Biochemist: What are we starting from?

Structural biologist: A nanobody of 118 residues, set against a glutathione peroxidase from Nitrobacteraceae. Every structure and outcome here is computed, and none is measured.

Biochemist: Here are the sequences, numbered sequentially rather than by an antibody scheme.

Target: MSDELPDRLSTDPRSPYYDAKLLERDIGIRFKGVEKTNVEEYCVSEGWVRMSVGSAKDRHGNPVTMKFSGPVEPYFKS

Starting nanobody: QVQLVESGGGLVRPGGSLRLSCAASGSSVSISDMGWYRQAPGKQRELVARIFTGGITDYADSVKGRFTISRDNAKNAVYLQMNSLKPEDTAVYYCNARLSGIRGHKYWGQGTQVTVSS

Folding the sequences together gives this model.
């Protein structure tokens, strides 16, 4: 059976879009056609990513992020 | 680069306890979570427990109530207290650390043997 990536995925364990099993896989994200390595959450249908801002963390230990709109293509790297 | 060193494995009788330790060296940049997986002969590697920087924990159903994961952020170390051990807990236990991000790179230790036997 082939695996599929969901429409929305988050690394935040408090998020309903967190999926520990998927995050164990090697996942790549292209945003506006360019590979990005600092994506913490994406949504394909709504067309956005959240990217981390440097090494900053919030009070819960999660990366501080900013939201950017545009086409998103998540894929399994292997 | 992150290197992970496990310790604390060994041979113990059913009902006994062991404490596993894992320390990350070389870097502490943007670690999202650390934890343990285990692999018994002929079986796939499975999650045992993980702990996030913020303290949220995740346990396999088979170890809930018996195993406790904790971390020392200052040492970049994670600990697994294993109580009420059963023969089915016999496996090689691997420390794991995952960097932040959906693309987060994963680091694995070399493994430490835990054997629960009469």
């Amino acid at each position: 059976m082939s695996d599929e990536l969901p429409d929305r995925l988050s690394t935040d364990p408090r998020s309903p879009y967190y999926d520990a099993k998927l995050l164990e896989r090697d996942i790549g994200i292209r945003f506006k056609g360019v590979e990005k390595t600092n994506v913490e959450e994406y949504c394909v249908s709504e067309g956005w990513v959240r990217m981390s801002v440097g090494s900053a963390k919030d009070r819960h230990g999660n990366p501080v992020t900013m939201k950017f709109s545009g086409p998103v293509e998540p894929y399994f790297k292997s | 680069q992150v290197q992970l060193v496990e310790s604390g494995g060994g041979l113990v009788r059913p009902g006994g306890s062991l404490r596993l330790s894992c320390a990350a060296s070389g870097s502490s940049v943007s670690i999202s979570d650390m934890g343990w997986y285990r692999q018994a002969p002929g079986k796939q590697r499975e999650l045992v427990a993980r702990i996030f920087t913020g303290g949220i924990t995740d346990y396999a159903d088979s170890v809930k109530g018996r195993f406790t994961i904790s971390r020392d952020n200052a040492k970049n170390a994670v600990y697994l207290q294993m109580n009420s051990l059963k023969p089915e807990d016999t496996a090689v236990y691997y420390c794991n650390a995952r960097l932040s991000g959906i693309r987060g790179h994963k680091y694995w230790g070399q493994g430490t043997q835990v054997t629960v036997s009469s």

How does it sit?

Structural biologist: In CDR3, Ile102 nestles among the target's Leu9, Thr11, Leu23, Ile27, Ile29 and Val39 through Tyr42, pairing backbones with Val39. The binder's Arg103 forms a salt bridge with target Glu35, and its Lys106 hydrogen-bonds to the backbone of target Leu23 and Arg25. Framework Tyr37 and CDR2's Arg50 hold target Glu24, while Phe52 and Ile56, also in CDR2, rest on target Pro13.

Biochemist: What does the first round, S30Y, F52L and G101S, do?

Structural biologist: Computed binding goes down sharply. Ser30 in CDR1 only grazed target Lys57, Phe52 lay against target Pro13 and Tyr18, and Gly101's backbone bonded to target Glu40. The variant has no reliable pose, and no single edit can be blamed.

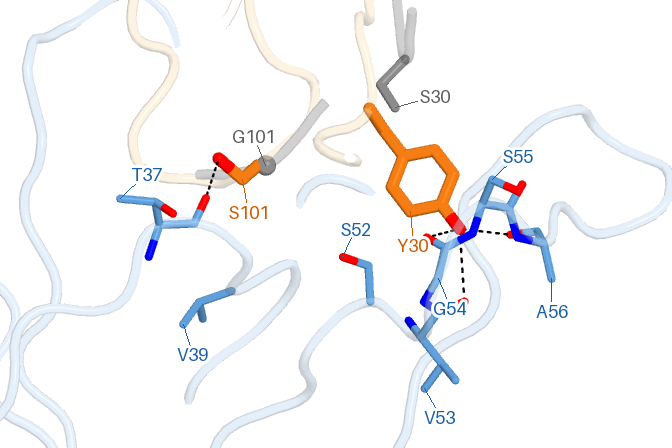
S30Y and G101S near target Thr37, Val39 and Ser52 through Ala56, with old side chains gray, new ones orange and target residues blue. The close-ups each come from a single predicted structure, whose polar contacts are dashed; the discussion ignores those that don't recur across predictions.

Biochemist: And T53N, in CDR2?

Structural biologist: It is predicted to strengthen binding. Threonine hardly reached target Gly61, whereas asparagine lies against it and hydrogen-bonds to its backbone. The amide probably suits a loop whose backbone is accessible. This becomes the incumbent, the design that further edits build on.

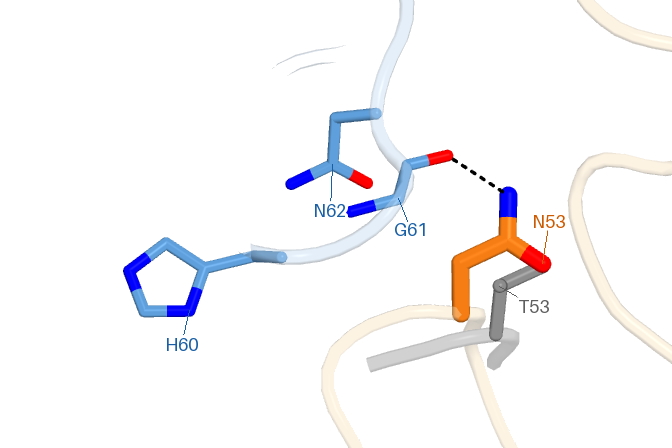
T53N beside target His60, Gly61 and Asn62.

Biochemist: What about N53T with I102L and K106E?

Structural biologist: Predicted affinity falls steeply, and the placement becomes uncertain. The edits remove the amide that bonded to target Gly61, reshape Ile102 in its greasy pocket, and put an acid where Lys106 lay against target Glu24. Any of these could contribute.

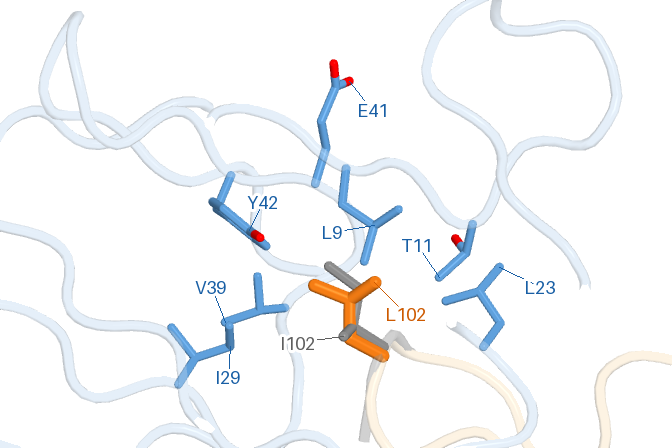
I102L among target Leu9, Thr11, Leu23, Ile29, Val39, Glu41 and Tyr42.

Biochemist: How do F52H, N53R and G101S fare?

Structural biologist: Computed binding goes up. His52 keeps target Pro13, gives up Tyr18 and hydrogen-bonds to Asn62. Arg53 loses the bond to target Gly61 but lies along that residue and Lys57. Ser101 retains the backbone bond to target Glu40, adds one to Thr37's backbone and touches Asn38. CDR3's Arg98 also settles against target Leu23. The new polar contacts may help, though credit can't be divided. All three edits join the incumbent.

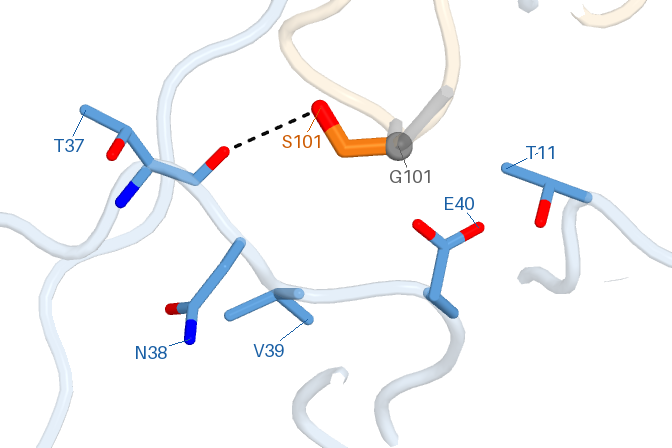
G101S with target Thr11 and Thr37 through Glu40.

Biochemist: What happens with R103L?

Structural biologist: It is predicted to diminish binding greatly. Leucine still touches target Thr37 and ends the like-charge encounter with Lys77, but the salt bridge to Glu35 disappears. The binder's Ile102 also loses target Thr11. The bridge seems to outweigh any repulsion.

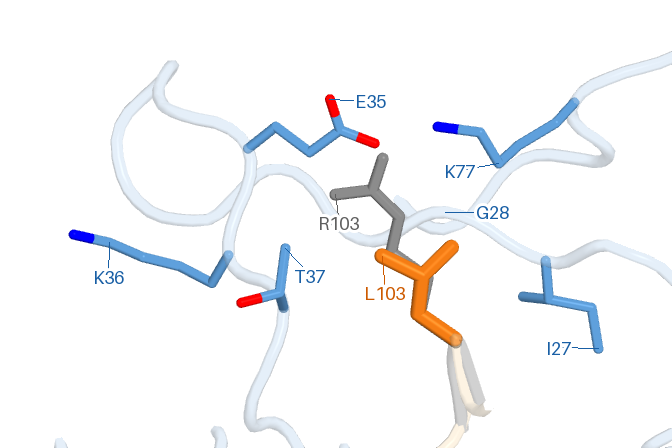
R103L near target Ile27, Gly28, Glu35, Lys36, Thr37 and Lys77.

Biochemist: And R98N?

Structural biologist: Predicted affinity drops a long way. Arginine leaned on target Leu23, and with the shorter, neutral asparagine no dependable pose emerges. That contact alone hardly explains so large an effect.

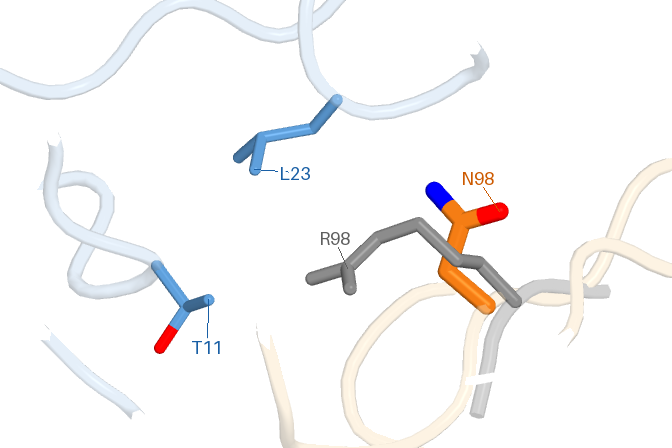
R98N near target Thr11 and Leu23.

Biochemist: Suppose R98W, I102Y and K106E come together?

Structural biologist: They are predicted to weaken binding severely, leaving the docking unresolved. Tryptophan replaces the arginine on target Leu23, tyrosine may crowd the pocket Ile102 filled, and glutamate could repel target Glu24. Their effects can't be separated.

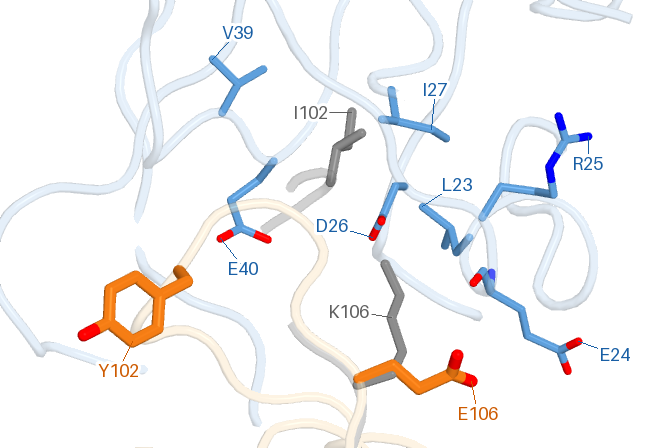
I102Y and K106E laid onto the earlier design's pose, with target Leu23 through Ile27, Val39 and Glu40.

Biochemist: What does R98D give?

Structural biologist: A large fall in computed binding, again without a trustworthy pose. Like asparagine, aspartate is short, and it also reverses the charge. Arginine's reach toward target Leu23 may matter, or it may support CDR3's shape.

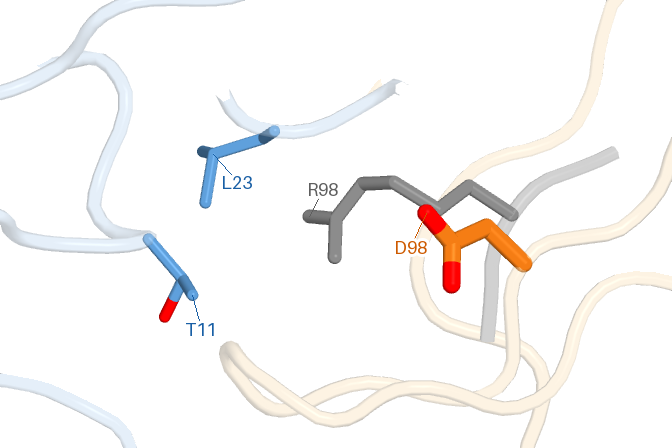
R98D with target Thr11 and Leu23.

Biochemist: How about H52F, R53H and R98P?

Structural biologist: Computed binding goes far down, and the nanobody finds no convincing position. Phenylalanine can't make His52's bond to target Asn62, histidine is shorter than the arginine along target Lys57, and proline constrains the base of CDR3. Replacing Arg98 might suffice, given the single edits there.

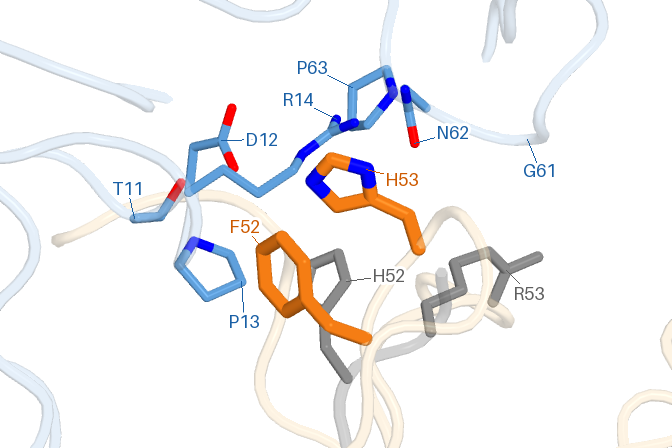
H52F and R53H near target Thr11 through Arg14 and Gly61 through Pro63.

Biochemist: And I102V by itself?

Structural biologist: Predicted affinity falls heavily. Valine keeps the backbone pairing with target Val39 and part of the packing, but loses Leu9, Thr11, Glu41 and Tyr42. The binder's Arg53 also slips off target Lys57. One carbon fewer apparently leaves the pocket underfilled.

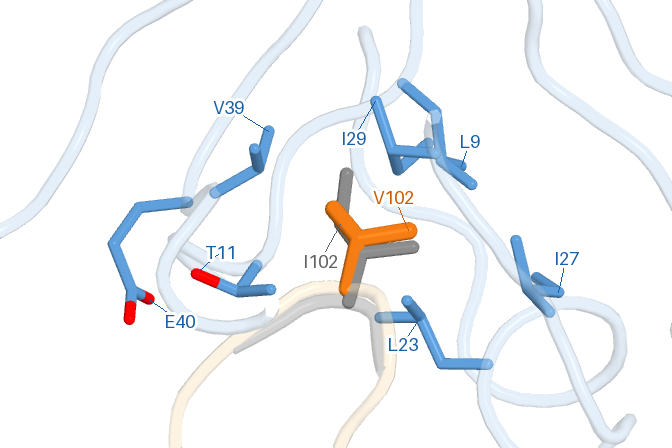
I102V among target Leu9, Thr11, Leu23, Ile27, Ile29, Val39 and Glu40.

Biochemist: What comes of S101L?

Structural biologist: It is predicted to weaken binding greatly, and no clear pose remains. Leucine has no hydroxyl to bond with the backbone of target Thr37, which may be part of the reason.

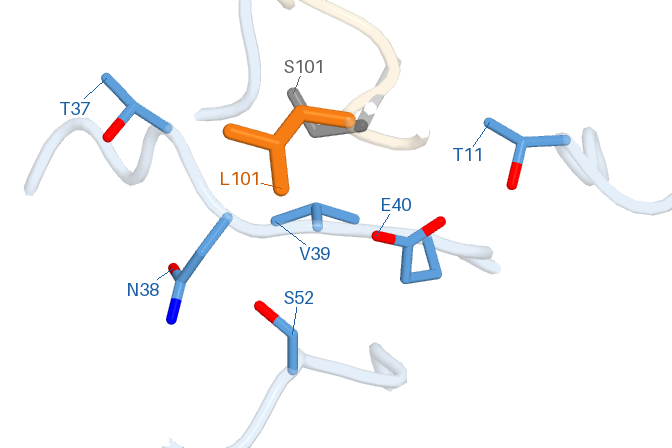
S101L near target Thr11, Thr37 through Glu40, and Ser52.

Biochemist: What about R50M, S100Y and R103H?

Structural biologist: Computed binding goes down. In CDR3, Ser100 only brushed target Glu40 and Pro63. Tyrosine presses on both and bonds to target Asn62 and, through its own backbone, Thr11. His103 bonds to target Lys77, and Arg53 shifts from target Lys57 to Thr11 and Asp12. However, the salt bridges to target Glu24 and Glu35 vanish, as do Tyr37's packing on Glu24 and His52's bond to Asn62. The gains apparently don't cover the losses.

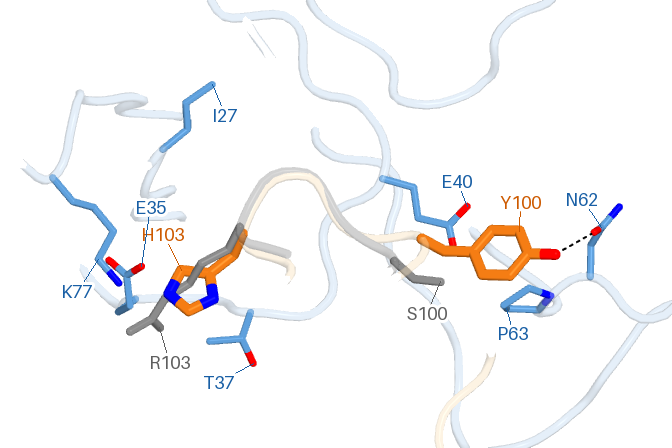
R103H and S100Y with target Ile27, Glu35, Thr37, Glu40, Asn62, Pro63 and Lys77.

Biochemist: And S30D?

Structural biologist: It is predicted to boost binding. Where serine scarcely met target Lys57, aspartate forms a salt bridge. The binder's Arg53 gains a bond to target Gly61's backbone and sits close to Lys57's positive charge, which the acid may offset. This is the new incumbent.

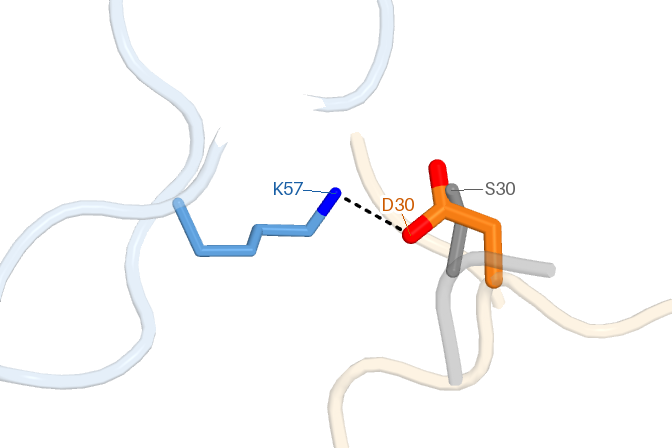
S30D beside target Lys57.

Biochemist: What does D30W do?

Structural biologist: Predicted affinity falls substantially. Tryptophan lies against target Lys57 and Gly61 but can't form the salt bridge, and the binder's Arg53 loses both Lys57 and its bond to Gly61. This spot seems to reward charge over bulk.

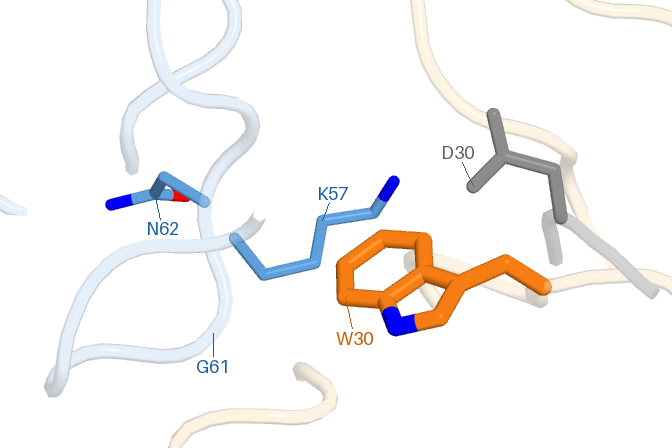
D30W with target Lys57, Gly61 and Asn62.

Biochemist: And S100Y alone?

Structural biologist: Computed binding goes down steeply. Tyrosine again replaces serine's light touch with packing on target Glu40, Asn62 and Pro63, plus bonds to Thr11 and Asn62. But His52 loses target Asn62 and Arg53 leaves target Lys57, so the ring seems to displace useful CDR2 contacts. The contacts don't explain why it cost less in the earlier combination.

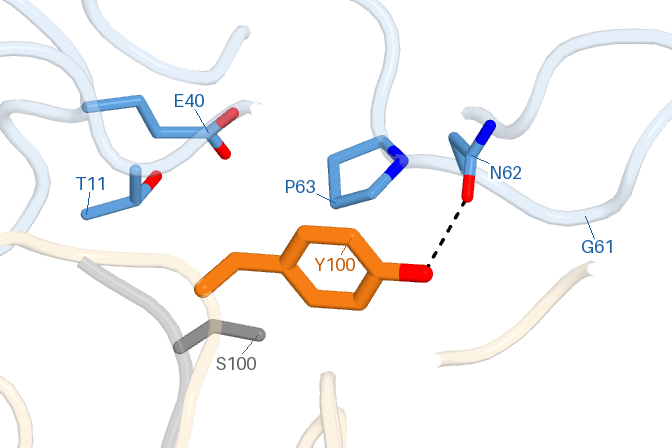
S100Y near target Thr11, Glu40, Gly61, Asn62 and Pro63.

Biochemist: How do R50P, I56D and S101Y turn out?

Structural biologist: They are predicted to diminish binding. Asp56 keeps isoleucine's contacts with target Pro13 and Arg14 and adds a salt bridge to Arg14, while the binder's Asp33 gains a bond to target Tyr18. But Pro50 abandons target Glu24. Tyr101 lies along target Thr37, Asn38 and Glu40, keeping its backbone bond to Glu40 but losing serine's bond to Thr37. The pose survives, so size alone probably doesn't explain leucine's result there.

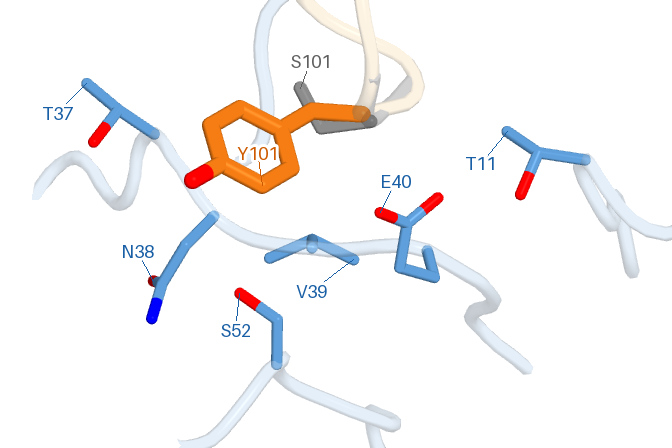
S101Y with target Thr11, Thr37 through Glu40, and Ser52.

Biochemist: Which design comes out best overall?

Structural biologist: The incumbent carrying S30D, F52H, T53R and G101S relative to the start. Its predicted binding is far stronger, and its modelled interface is confident.

Final nanobody: QVQLVESGGGLVRPGGSLRLSCAASGSSVDISDMGWYRQAPGKQRELVARIHRGGITDYADSVKGRFTISRDNAKNAVYLQMNSLKPEDTAVYYCNARLSSIRGHKYWGQGTQVTVSS

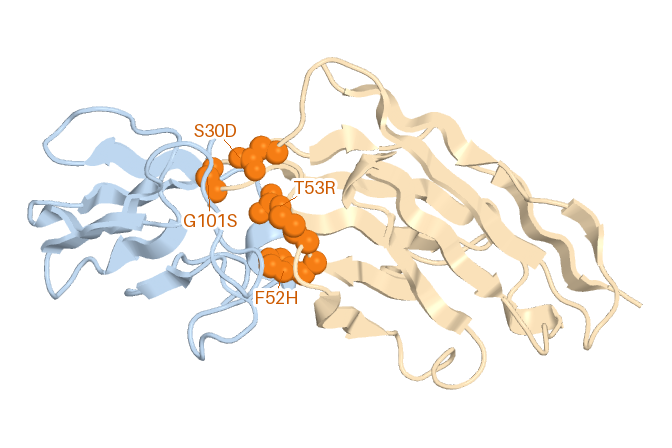
The whole final complex, with the target pale blue, the binder pale orange and side chains that differ from the start as orange spheres.

Biochemist: So what does this target want from a binder?

Structural biologist: The predictions favor isoleucine at binder position 102, filling the hydrophobic pocket beside target Val39. Around it they favor Arg103 paired with target Glu35, Arg98 against target Leu23, and serine at 101 bonding to the target's backbone. At the target's loop from Lys57 to Asn62, they favor an acid at binder position 30 and polar side chains at 52 and 53, here histidine and arginine. Arg50 and Lys106 near target Glu24 look worth keeping, though they changed only alongside other edits.

The predictions argue against shrinking Ile102, replacing Arg98, putting leucine at 101 or 103, and placing large rings at 30 or 100, where new contacts come at the expense of existing ones.